# Fitting a helical minibinder to an anti-sigma factor antagonist

The surface our binder covers on this bacterial anti-sigma factor antagonist is made of helices and adjoining loops, where leucines, isoleucines and serines lie among charged side chains.

Target sequence: MNITIQKSNDMVLVSIEGNIESTTIRPFTDEIENILNYNKNVRIDLAAAHYIDSSGIRALLTLMKKLKENGKTLVIINSSENIKRILQLSSLQEVLKFS

Starting binder, with 66 residues and two helices: SPKENLKQLERLQKSFPAILETLKEFFKSQGYDDEEVDEYIEKHRKRSIKKIKKYRKKIEKKIKKQ

Predicted structure:
Amino acid sequence: MNITIQKSNDMVLVSIEGNIESTTIRPFTDEIENILNYNKNVRIDLAAAHYIDSSGIRALLTLMKKLKENGKTLVIINSSENIKRILQLSSLQEVLKFS
Amino acid sequence: SPKENLKQLERLQKSFPAILETLKEFFKSQGYDDEEVDEYIEKHRKRSIKKIKKYRKKIEKKIKKQ
């Protein structure tokens, strides 16, 4: 997976390219502490991501929990039809915020 | 394609128990009582299984039409 982080005054944009699964998740999990250290609201852009598994979901929930502990939010944007389907079938739209 | 959609659904079905455990851990970490979490997770599981079964039938119909 490729990960790009763009910072502004108000937020951090994290763009993920490729699949979000146990064999590819390490670049994202390695960045969690850096993302948190910006102390800003976070948006995850999944426009270039096609698949997510339980490891990807765990990583997103971990980041969301840690952001919430600091009064910050996680929002997922630009999910592909495939990722939206996975999240809808898993009923995760009740837990993760999407825009 | 319908065949790719079926492969992805099967991957989801295989990983779904781990997704539920992840959600259970998440809600417990938010301070919800164990009984509330267990009840929510069971309702969540049943709802998702129904959605998955409906979607699988839809894909299988499309494969037969191709």

The binder's first helix runs past target Tyr51, Ile86, Ser54 and Val95 toward Lys68. Its second follows the target from Arg85 to Glu94, including the loop at Ser91. Every structure and binding outcome here comes from computation, with nothing measured. We compare each design with the best so far, called the parent sequence.

## 1. I52M

Ile52, on the binder's second helix, only grazes target Leu89. Would the binder bind better or worse after I52M? Better, by prediction. Met52 rests against Leu89, probably because its longer, flexible side chain closes a gap between nonpolar surfaces. This design becomes the parent sequence.

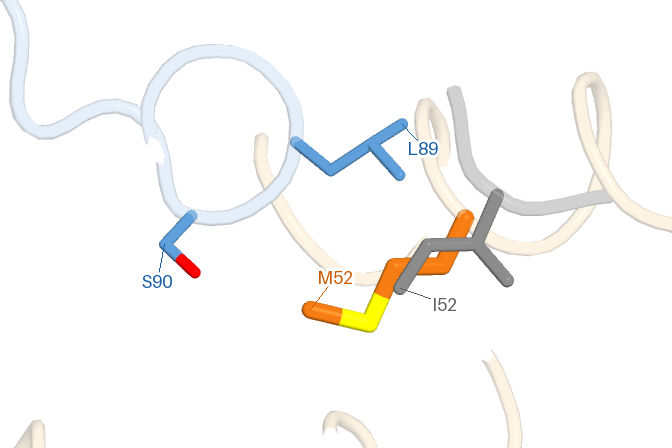
I52M beside target Leu89 and Ser90, with the old side chain gray, the new one orange and target residues blue. Here and below, any dashes link polar atoms that lie close in one sampled model; only those that persist from model to model count as bonds in the text.

## 2. L9Y+F16Y

On the first helix, Leu9 brushes target Leu89 and Phe16 lies against target Ser90. Is binding impaired by L9Y+F16Y? Yes, it is predicted to be. Tyr9 finds no lasting contact, while Tyr16 stays on Ser90. Burying a new hydroxyl may be costly, but we cannot separate the two substitutions, and neither is kept.

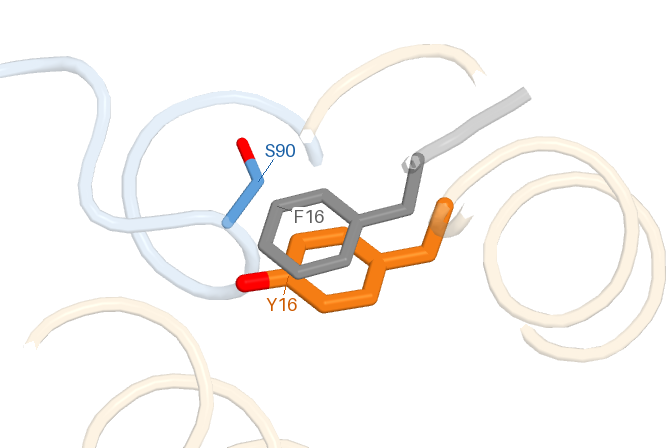
F16Y next to target Ser90.

## 3. H44Y+S48K

Binder His44 and Ser48, on the second helix, both hydrogen-bond to the backbone of target Ser90 and touch Ser91. Could H44Y+S48K cost the binder some of its grip? Yes, the modelled grip loosens greatly, and the parent sequence stands. The binder can no longer be placed reliably, so we can only suspect that larger side chains crowd this close approach to the target backbone.

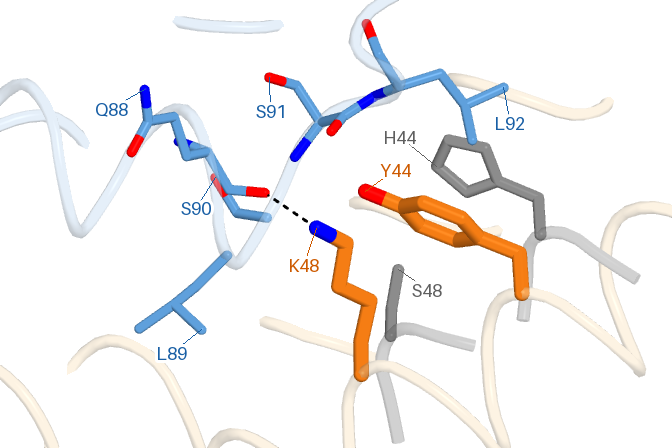
H44Y+S48K with the target stretch from Gln88 to Leu92.

## 4. L9I

Return to binder Leu9, at the fringe of target Leu89. Would L9I leave the binder binding any differently from the parent sequence? Yes, more weakly, according to the prediction. Ile9 touches Leu89 just as lightly, so the contacts do not explain the loss. Perhaps isoleucine, branched near the backbone, suits the helix less well. Leucine stays.

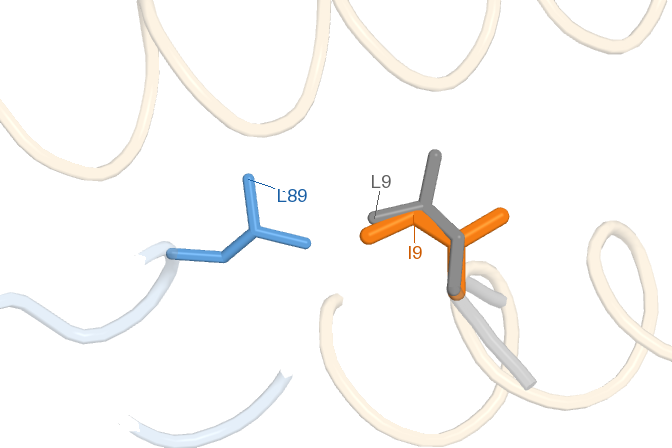
L9I near target Leu89.

## 5. Q8M+T22V

On the first helix, Gln8 skims target Tyr51 and Asn82, and Thr22 hydrogen-bonds to target Arg58. Should we expect better or worse binding after Q8M+T22V? Better. Met8 settles against target Arg85 and Ile86, and Val22 against Ser54, Ile57 and Arg58. Added nonpolar contact plausibly outweighs the loss of hydrogen bonds, both Thr22's and one from binder Tyr55 to target Arg85. The pair carries forward.

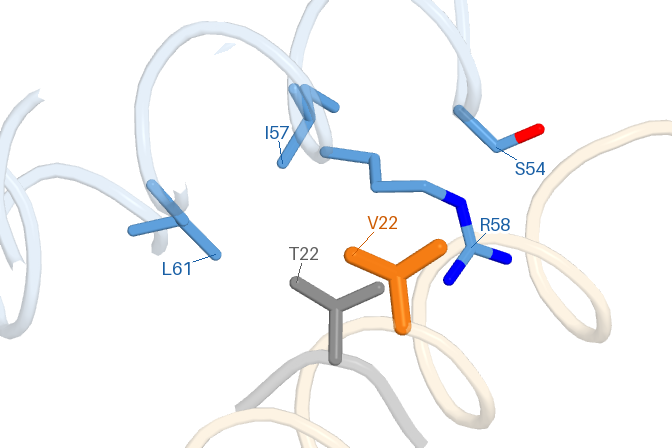
T22V among target Ser54, Ile57, Arg58 and Leu61.

## 6. Y40F+K51V

On the second helix, Tyr40 scarcely reaches target Glu94 and Val95, whereas Lys51 lies along target Leu89 and hydrogen-bonds to Ser91 and the Gln88 backbone. Does Y40F+K51V impair binding? Yes, the predicted damage is large. Phe40 remains marginal, and Val51 keeps only the Leu89 contact. Binder His44 and Ser48 also lose their bonds to the target Ser90 backbone, suggesting that the lysine helps seat this whole polar patch. We keep neither substitution.

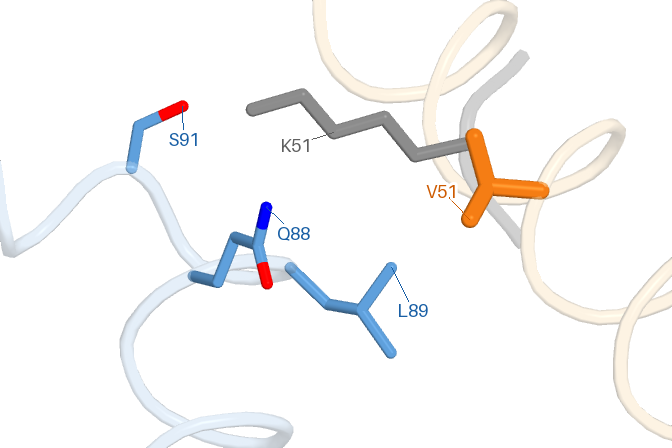
K51V facing target Gln88, Leu89 and Ser91.

## 7. I49L

Ile49, on the second helix, makes no lasting contact with the target. Could I49L loosen the grip? No, the computed grip stays about as before. Leu49 is also out of contact, as suits a mild exchange away from the interface. Hydrogen bonds appear from binder Tyr40 to target Glu94 and binder Tyr55 to target Arg85, without evident benefit. The parent sequence is unchanged.

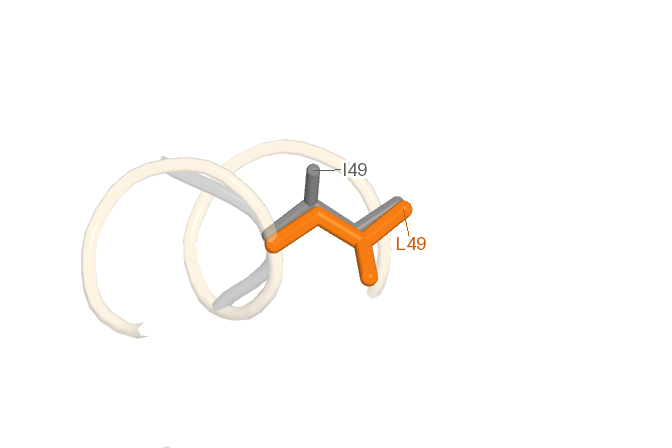
I49L, with no target residue near enough to show.

## 8. Q30M+H44V

Binder Gln30 lightly touches target Lys65 and Lys68, while binder His44 bonds to the target Ser90 backbone and rests on Ser91. Would Q30M+H44V make any difference? Yes, the binder is predicted to bind more strongly, and both substitutions stay. Met30 lies against both lysines, presumably along their hydrocarbon stems. Val44 only skims the target, and binder Tyr40 gains a bond to target Glu94 as binder Lys51 loses its bond to target Ser91. The histidine's hydrogen bond thus seems dispensable, at least alongside Met30.

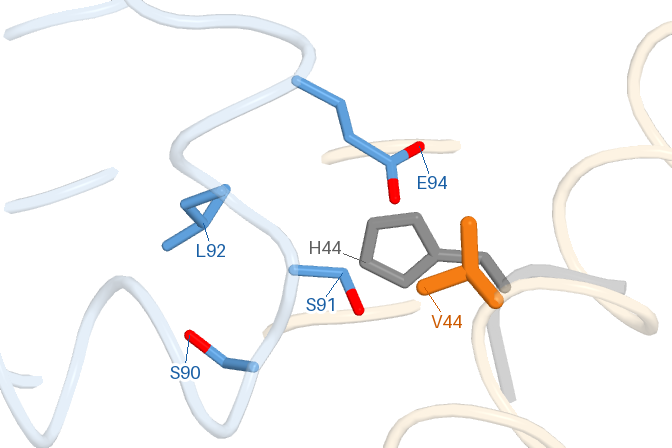
H44V near target Ser90, Ser91, Leu92 and Glu94.

## 9. L23K+E25D

On the first helix, Leu23 nestles against target Leu92 and Val95, and Glu25 forms a salt bridge with target Arg58. Is binding impaired by L23K+E25D? Yes, in the prediction, so the pair is dropped. Asp25 preserves the bridge. Lys23 keeps Leu92 and bonds to the backbone of target Ser90 and Ser91, but leaves Val95. Those bonds may not repay the cost of putting a charge in a greasy spot.

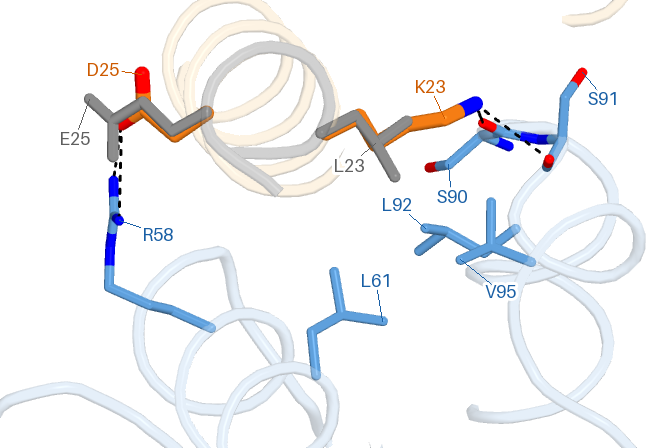
L23K+E25D with target Arg58, Ser90, Ser91, Leu92 and Val95.

## 10. L12R+F26M

Binder Leu12 covers target Ile86 and Leu89; farther along the same helix, Phe26 covers target Leu61, Met64 and Val95. Would binding be better or worse after L12R+F26M? Far worse, the prediction says, with no trustworthy arrangement of the complex to inspect. Arginine would bring charge to one hydrophobic patch while methionine removes a broad ring from another, and either could be responsible. We stay with the parent sequence.

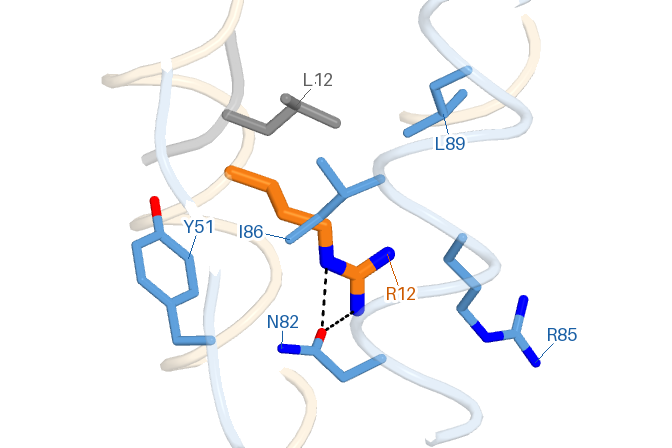
L12R amid target Tyr51, Arg85, Ile86 and Leu89.

## 11. K14A+S15D+K43G

Binder Lys14 and Lys43 have no steady partners on the target, and binder Ser15 just grazes target Tyr51. Does K14A+S15D+K43G impair binding? Not at all; predicted binding is enhanced. Asp15, on the first helix, hydrogen-bonds to the backbone and side chain of target Ser54, despite the like charge of nearby Asp53. Binder Ile19 also reaches target Ser90, and binder Lys51 regains target Ser91. Ala14 and Gly43 remain out of contact, so the new bonds are a plausible explanation, though no substitution is tested alone. All three carry forward.

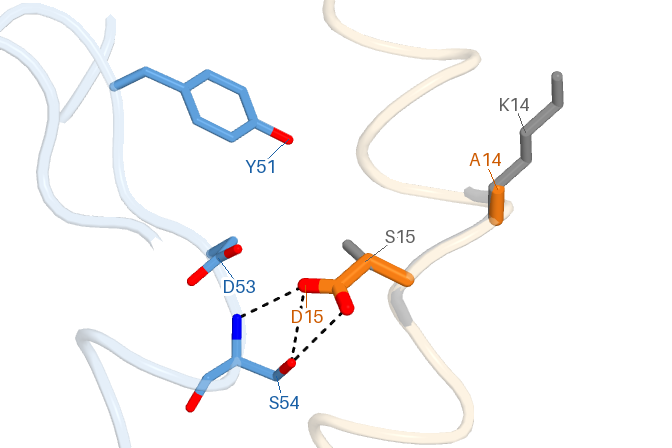
K14A+S15D with target Tyr51, Asp53 and Ser54.

## 12. K3P+K64A

Lys3 and Lys64 sit near the binder's two ends, neither holding the target. Could K3P+K64A cost some grip? No, the modelled grip is much the same. Pro3 and Ala64 make no steady contact either, and proline is probably tolerated because it falls at the start of a helix. The parent sequence remains.

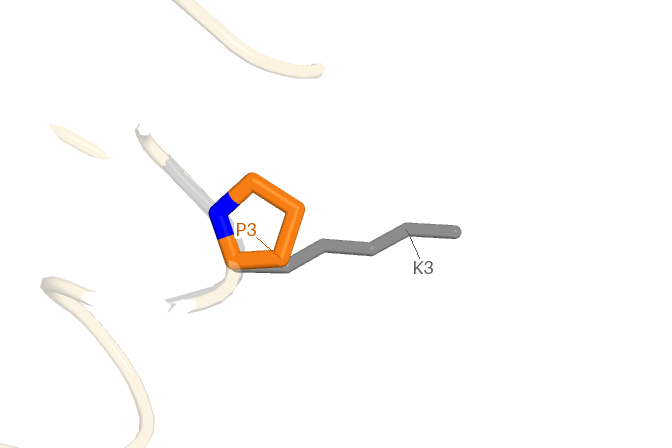
K3P, with no target residue within drawing range.

## 13. M8I+S29E

Binder Met8 spans target Tyr51, Arg85 and Ile86, and binder Ser29 touches target Lys65. Would M8I+S29E leave the binder binding any differently? No, essentially no differently, as computed. Ile8 retains only Ile86, and Glu29 meets Lys65 without a salt bridge. A smaller hydrophobic contact may suffice, or the two effects may cancel. Neither substitution is adopted.

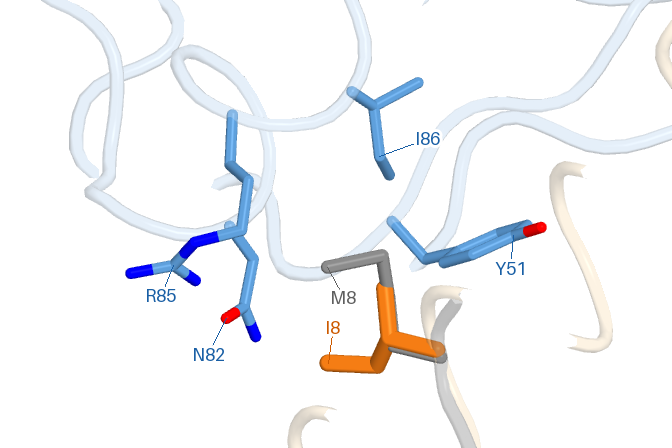
M8I beside target Tyr51, Asn82, Arg85 and Ile86.

## 14. E25R

Binder Glu25 pairs with target Arg58. Would the binder bind better or worse after the charge reversal E25R? Neither; predicted binding is similar. Arg25 has no steady target contact, so the bridge seems to be worth little, as is common where water competes for exposed charges. Glu25 stays.

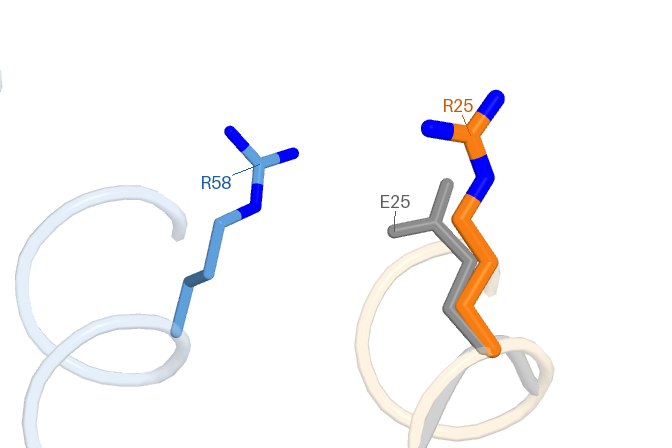
E25R and target Arg58.

## 15. M8R+M30E+S48Y

Binder Met8 lies on target Tyr51, Arg85 and Ile86, and binder Met30 on target Lys65 and Lys68. Binder Ser48 bonds to target Ser91 and the backbone of Leu89 and Ser90. Is binding impaired by M8R+M30E+S48Y? Yes, it is expected to suffer, and the design is set aside. Arg8 bonds to target Asn82 and Glu30 bridges both lysines, but Tyr48 merely leans on Leu89, which binder Met52 and Tyr55 no longer cover. The new polar contacts apparently cannot make up for the lost packing and serine hydrogen bonds.

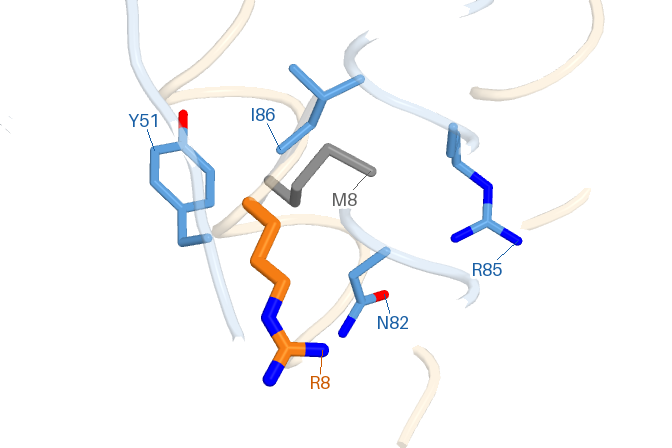
M8R with target Tyr51, Asn82, Arg85 and Ile86.

## 16. F16L+E25D+S29W

Binder Phe16, Glu25 and Ser29 meet target Ser90, Arg58 and Lys65, respectively. Could F16L+E25D+S29W cost the binder some of its hold? Yes, the predicted hold loosens. Asp25 keeps the salt bridge and Trp29 spreads over target Thr62, Lys65 and Lys66, but binder Leu16 and Ile19 both lose touch with Ser90. Extra contact at the edge may be a poor trade for a gap in the middle. We retain the parent sequence.

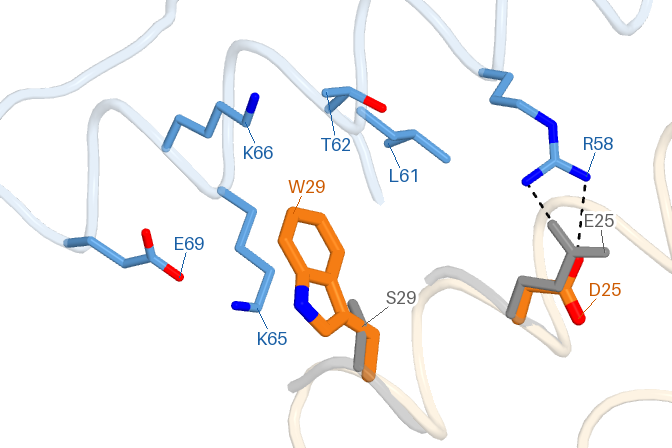
E25D+S29W with target Arg58, Thr62, Lys65 and Lys66.

## 17. F26H+S48K

Binder Phe26 sits against target Leu61, Met64, Lys65 and Val95, while binder Ser48 hydrogen-bonds along target Leu89 to Ser91. Would F26H+S48K change binding? Yes, it is computed to be far weaker. His26 keeps only Leu61. Lys48 bonds to the target Gln88 backbone, while binder Lys51 loses its bonds there and to Ser91. Probably the smaller, polar ring covers its patch poorly and the long lysine displaces its neighbor, though their shares are unknown. Neither is kept.

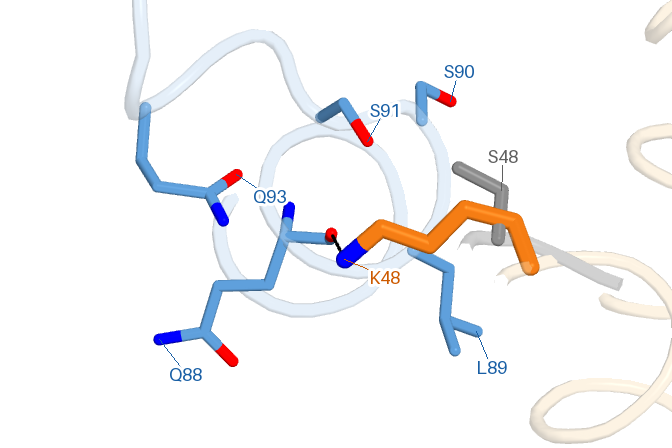
S48K beside target Gln88, Leu89, Ser90 and Ser91.

## What this target wants from a binder

The best design overall is design 11, carrying Q8M+K14A+S15D+T22V+Q30M+K43G+H44V+I52M. It is predicted to bind far better than the start, with a confidently modelled interface.

Final sequence: SPKENLKMLERLQADFPAILEVLKEFFKSMGYDDEEVDEYIEGVRKRSIKKMKKYRKKIEKKIKKQ

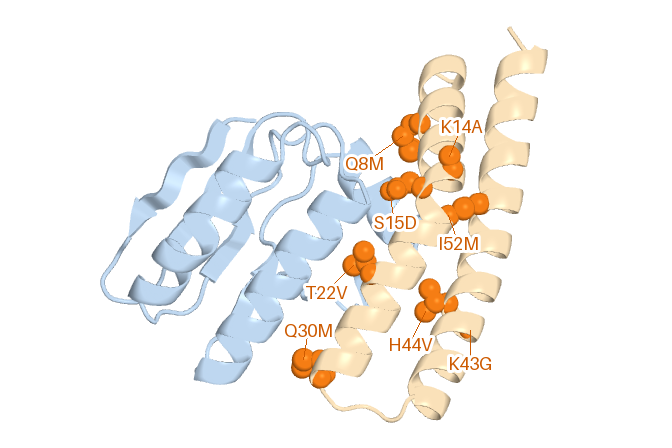
The final complex, with the target pale blue, the binder pale orange and side chains that differ from the start as orange spheres.

The predictions favor a largely nonpolar face on the binder's first helix: Met8 and Leu12 around target Ile86, Phe16 on target Ser90, Ile19 and Val22 on target Ile57, Leu23 and Phe26 around target Val95, and Met30 along target Lys65 and Lys68. Within that face, Asp15 supplies a hydrogen-bond acceptor for target Ser54.

On the second helix, they favor a small, polar Ser48 and a long hydrogen-bond donor, Lys51, against target Gln88 to Ser91, with Met52 and Tyr55 covering target Leu89. The binder's ends and its Glu25 salt bridge seem to matter little.

They disfavor bulk at binder position 48, a short nonpolar residue at 51, positive charge at 12 or 23, and the replacements tried for Leu9, Phe16 and Phe26. Most of these preferences are inferred from substitutions made together, so each is less certain than the overall pattern: cover the target's nonpolar patches and preserve the hydrogen bonds around its Ser91 loop.